The binder covers a patch of the chemotaxis protein CheY from Pontibacillus that takes in the target's first helix and several neighboring loops. Leucine, phenylalanine and proline side chains make part of this surface hydrophobic, with charged and polar groups around them. The binder is a minibinder of 72 residues. Every structure and every binding outcome described here comes from computation, and none from experiment.

Target sequence: MYSVMLVDDSKLTRSFLKDQLTNSNYHVIAEAADGLEAIELFRLHKPDVTVLDIMIPYYCGMSCLRKMLEIDPTSSIIMCSSIGQQYHIQQSLCLGAKDYIVKPQFNSLKTVLDNVISSI

Starting binder sequence: SNLPSIEYIVQFYAVILDDLGYSAAEVRADFRKMAREGGLGRRQLRESRAYFAANPDNRAARIVYEVLREEF

At the start, the binder's first helix lies against target L12, S15, F16 and D19 and the target loop from P104 to F106. Its second helix meets target D9 through L12 and target M55. Each round makes one edit to the best design so far, called the incumbent, and is judged against it. Edits always refer to binder positions.

Round 1 tries I16H in the first helix, where the isoleucine rests against target L12 and F16. In the prediction, I16H renders the binder far less sticky toward the target. The variant has no reliable placement, so its contacts are unknown. A polar imidazole is probably a poor partner for these hydrophobic side chains. The starting design remains the incumbent.

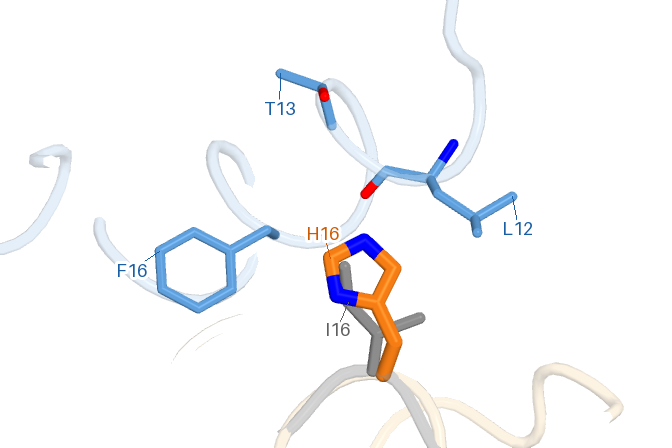
I16H, laid onto the earlier design's pose near target L12, T13 and F16, with the old side chain gray, the new one orange and target residues blue. These views use one predicted model apiece and draw its polar contacts as dashes; the text counts only contacts that most of the models share.

Round 2 tries K33L in the second helix, where the lysine forms a salt bridge with target D9. The K33L variant is predicted to bind the target far worse and is set aside. No dependable complex emerges, but leucine cannot pair with a carboxylate, so the lost charge is a plausible cause.

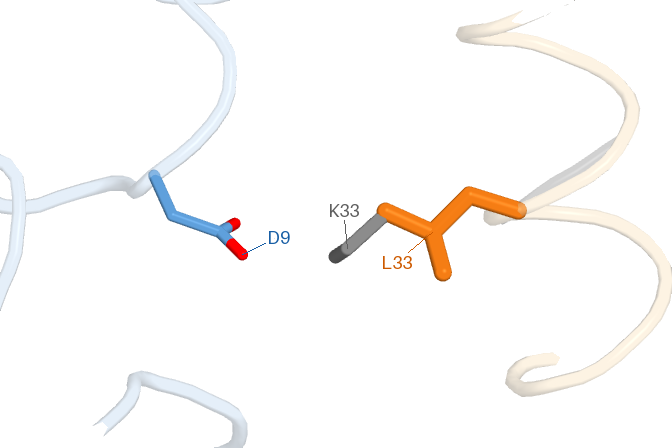
K33L beside target D9, with the variant laid onto the earlier design's pose.

Round 3 tries D30K, also in the second helix. The aspartate hydrogen-bonds to target S10 and touches target L12. The short version for D30K: likely much worse binding, so the aspartate stays. How the variant would sit is uncertain. Lysine cannot accept a hydrogen bond as aspartate does, and its charge may be unwelcome near target K11.

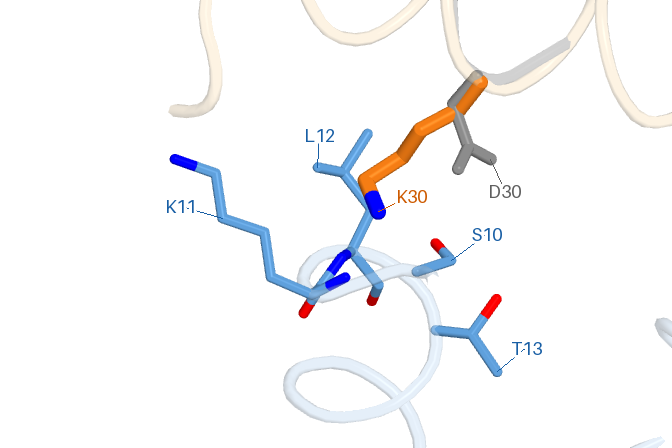
D30K, overlaid on the earlier design's pose, with target S10, K11, L12 and T13.

Round 4 tries I16V, shortening the side chain that meets target L12 and F16 by one carbon. If this edit were made, binding would probably be badly compromised, and it is not kept. Valine still reaches target L12 but no longer F16. Binder L20 picks up contact with target F16, and binder Y22 gains a hydrogen bond to the backbone of target K11, but these apparently do not compensate. Position 16 seems to need reach as well as hydrophobicity.

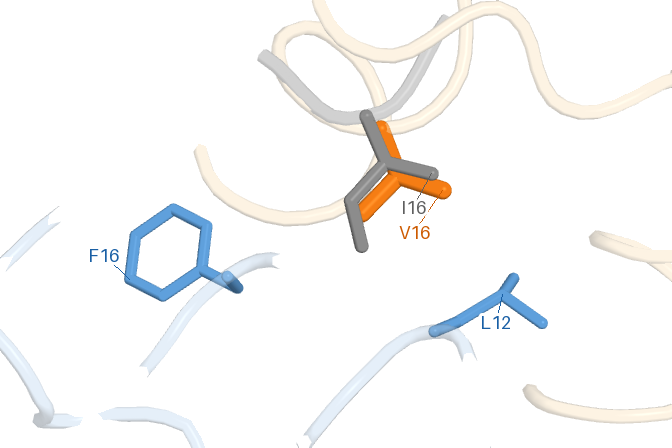
I16V with target L12 and F16.

Round 5 tries N2Q in the binder's N-terminal loop, where the asparagine has no consistent partner on the target. The edit is classed as roughly neutral for predicted affinity, leaving the incumbent in place. The longer glutamine reaches target G84, a peripheral contact that appears to add little.

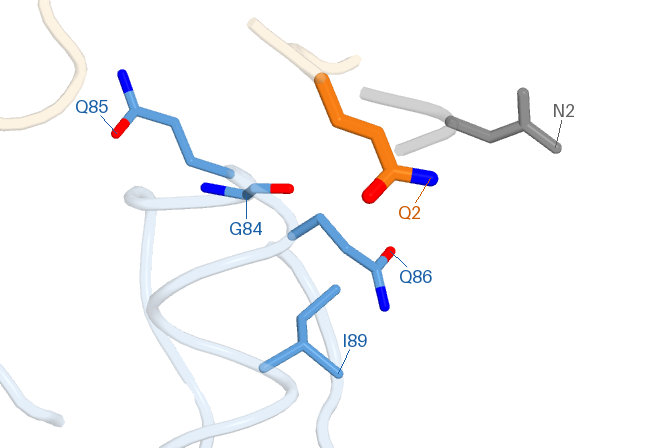
N2Q near target G84, Q85, Q86 and I89, with the old binder laid onto the new pose.

Round 6 tries K33Y, again replacing the lysine paired with target D9. As modelled, K33Y makes the binder much less sticky, and the lysine is retained. The variant cannot be placed with confidence. Tyrosine can donate a hydrogen bond but, like leucine, is uncharged, which suggests that positive charge is what matters here.

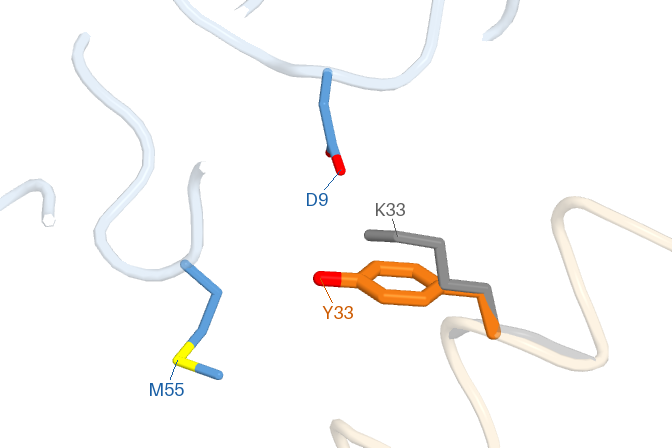
K33Y, overlaid on the earlier design's pose, with target D9 and M55.

Round 7 tries G38A in the second helix, where the glycine only grazes target S82. This variant is expected to bind the target better, and it becomes the incumbent. Alanine also just grazes target S82, while binder P4 loses contact with target Q105, so the contacts do not explain the gain. One possibility is that alanine, which favors helices more than glycine does, steadies this part of the binder.

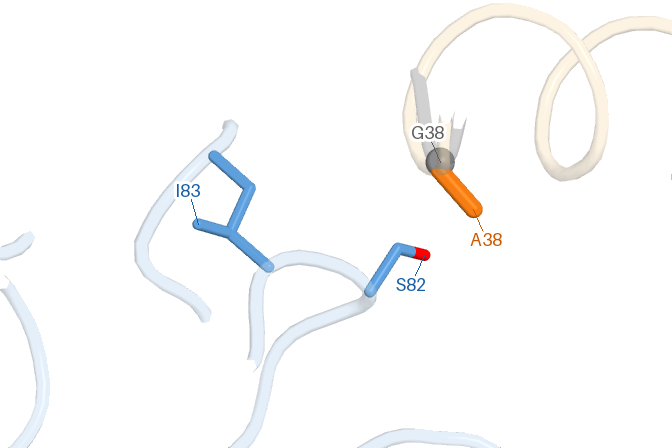
G38A with target S82 and I83.

Round 8 tries E26W in the second helix, where the glutamate makes a salt bridge with target K11. In short, binding is likely far worse, and the edit is dropped. There is no trustworthy model of the new contacts. Tryptophan removes the charge pair and adds a bulky ring, and either could be responsible.

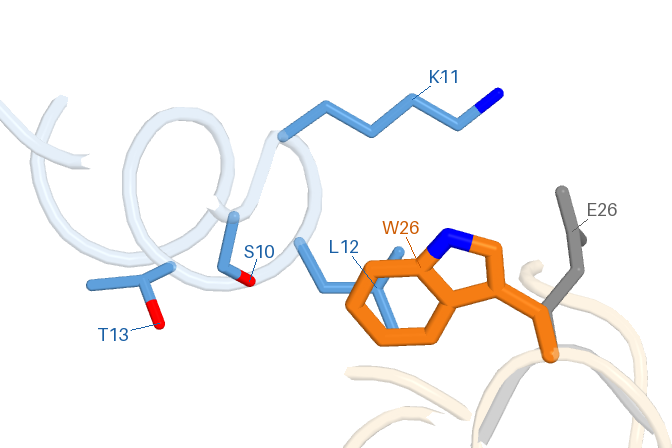
E26W, laid onto the earlier design's pose, with target S10, K11, L12 and T13.

Round 9 tries L20R in the first helix. In the incumbent, this leucine lies against target S15, F16 and D19. Were L20R made, binding would probably be severely weakened, so the leucine stays. The prediction settles on no convincing arrangement. Although arginine could in principle pair with target D19, it would also bring charge toward target F16, where a nonpolar side chain probably fits better.

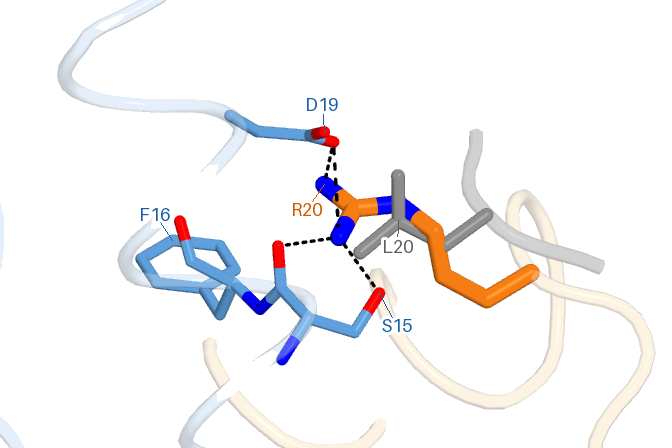
L20R with target S15, F16 and D19.

Round 10 tries N2D at the loop asparagine, which in the present incumbent touches target G84. Its computed classification is about affinity-neutral, and it is not carried forward. The aspartate only brushes target G84 and V102. With asparagine, glutamine and aspartate faring alike, this position seems to contribute little.

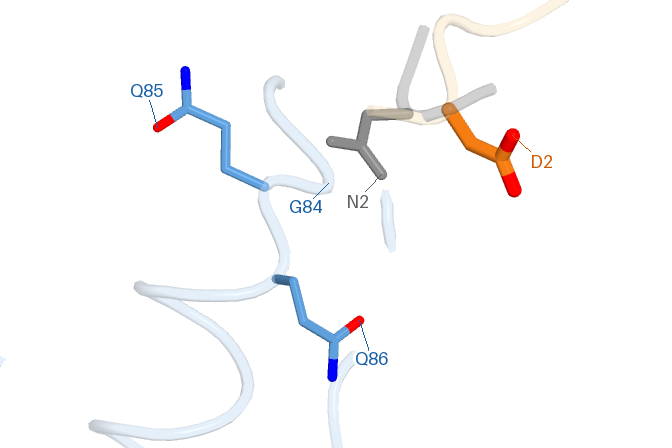
N2D with target G84, Q85 and Q86.

Round 11 tries F12L in the first helix, where the ring nestles among target F16, P104 and F106. F12L leaves the binder far less sticky in the prediction and is rejected. Leucine keeps the same partners, and binder E26 gains contact with target L12, so the contacts alone do not account for the drop. The larger, flat phenyl ring probably fills this aromatic and proline surface more completely.

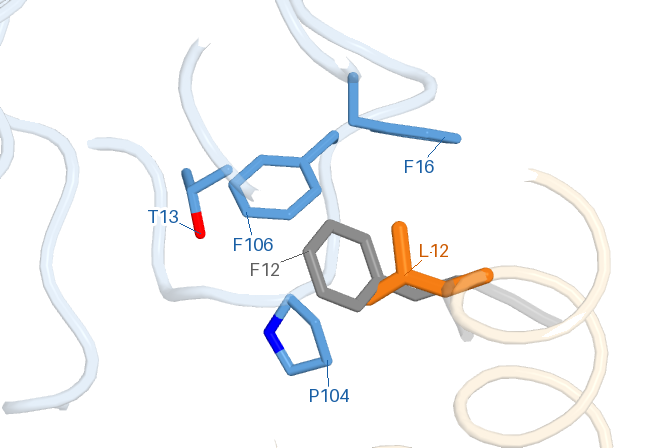
F12L with target T13, F16, P104 and F106.

Round 12 tries I16G, removing the side chain that sits against target L12 and F16. The I16G variant is predicted to bind much worse, and the incumbent stands. No reliable binding geometry is found. Glycine would leave a gap and may loosen the helix. Together with histidine and valine, it points to a need for a full-sized hydrophobic side chain here.

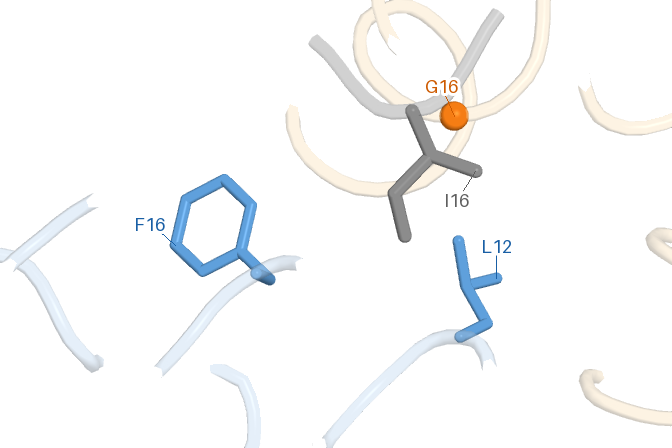
I16G with target L12 and F16.

Round 13 tries D19K in the first helix, where the binder's aspartate makes no lasting contact with the target. The short version for D19K: likely better binding, and a new incumbent that also carries G38A. The lysine lies against target D19, which happens to share its number, and forms a salt bridge with it. The gain plausibly comes from turning a like charge near that target aspartate into an opposite one with a longer reach.

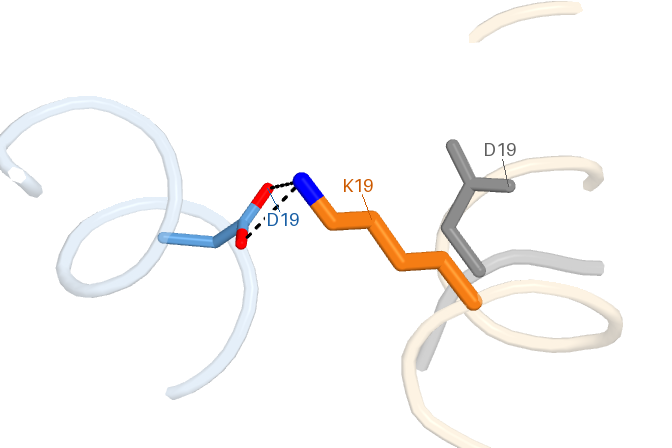
Binder edit D19K with the target's D19.

Round 14 tries Y8E in the first helix, where the tyrosine leans on target Q105. If Y8E were made, binding would probably be improved, so it joins G38A and D19K in the incumbent. Glutamate keeps the contact with target Q105 and adds a hydrogen bond to it. Elsewhere, binder A38 settles against target S82 and binder L3 loses contact with target I83. The new hydrogen bond is a likely reason for the gain, though these shifts may play a part.

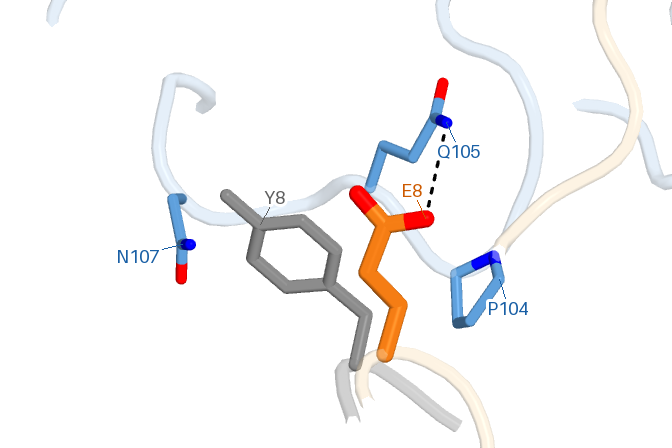
Y8E with target P104, Q105 and N107.

Round 15 tries A38S at the second-helix alanine now resting on target S82. The prediction classes it as about neutral for affinity, and alanine is kept. Serine hydrogen-bonds to the backbone of target S82. That bond may be offset by the cost of taking a hydroxyl out of water, or by serine's weaker preference for helices.

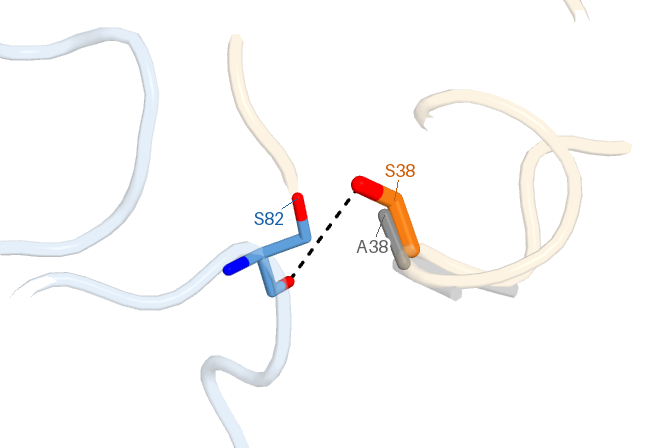
A38S with target S82.

Round 16 tries E37M in the second helix, where the glutamate lies against target M55. E37M is predicted to render the binder less sticky, though the drop is smaller than the earlier ones, and the glutamate stays. Methionine still touches target M55, while binder L3 regains target I83 and binder A38 loses its snug contact with target S82. The cause is unclear, but the edit may nudge the helix out of position without improving its packing.

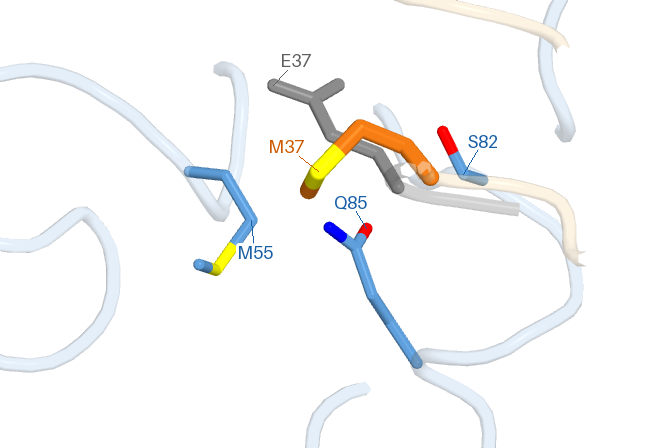
E37M with target M55, S82 and Q85.

The best design overall is the incumbent from round 14, carrying Y8E, D19K and G38A. It is predicted to bind far better than the starting design, and its interface is modelled with confidence.

Final binder sequence: SNLPSIEEIVQFYAVILDKLGYSAAEVRADFRKMAREAGLGRRQLRESRAYFAANPDNRAARIVYEVLREEF

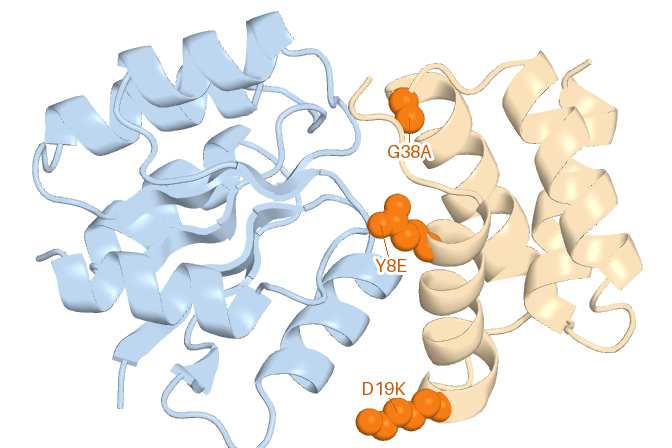
The whole final complex, with the target pale blue, the binder pale orange and the side chains that differ from the start as orange spheres.

Against this target, the predictions favor a first helix with well-fitted hydrophobic side chains: an aromatic ring at binder position 12 for target F16, P104 and F106, isoleucine at 16 for target L12 and F16, and leucine at 20 along the same target helix. Around them they favor complementary charges, with binder K19 facing target D19, binder E26 facing target K11 and binder K33 facing target D9. Hydrogen-bond acceptors suit binder positions 8 and 30, opposite target Q105 and S10 respectively. In the binder's second helix, glutamate does better than methionine at 37, and alanine does better than glycine at 38, with serine about equal to alanine. Binder position 2 tolerates the polar residues tried. The predictions weigh most heavily against shrinking the central hydrophobic side chains, making them polar or charged, and removing or reversing the charges at binder positions 26, 30 and 33.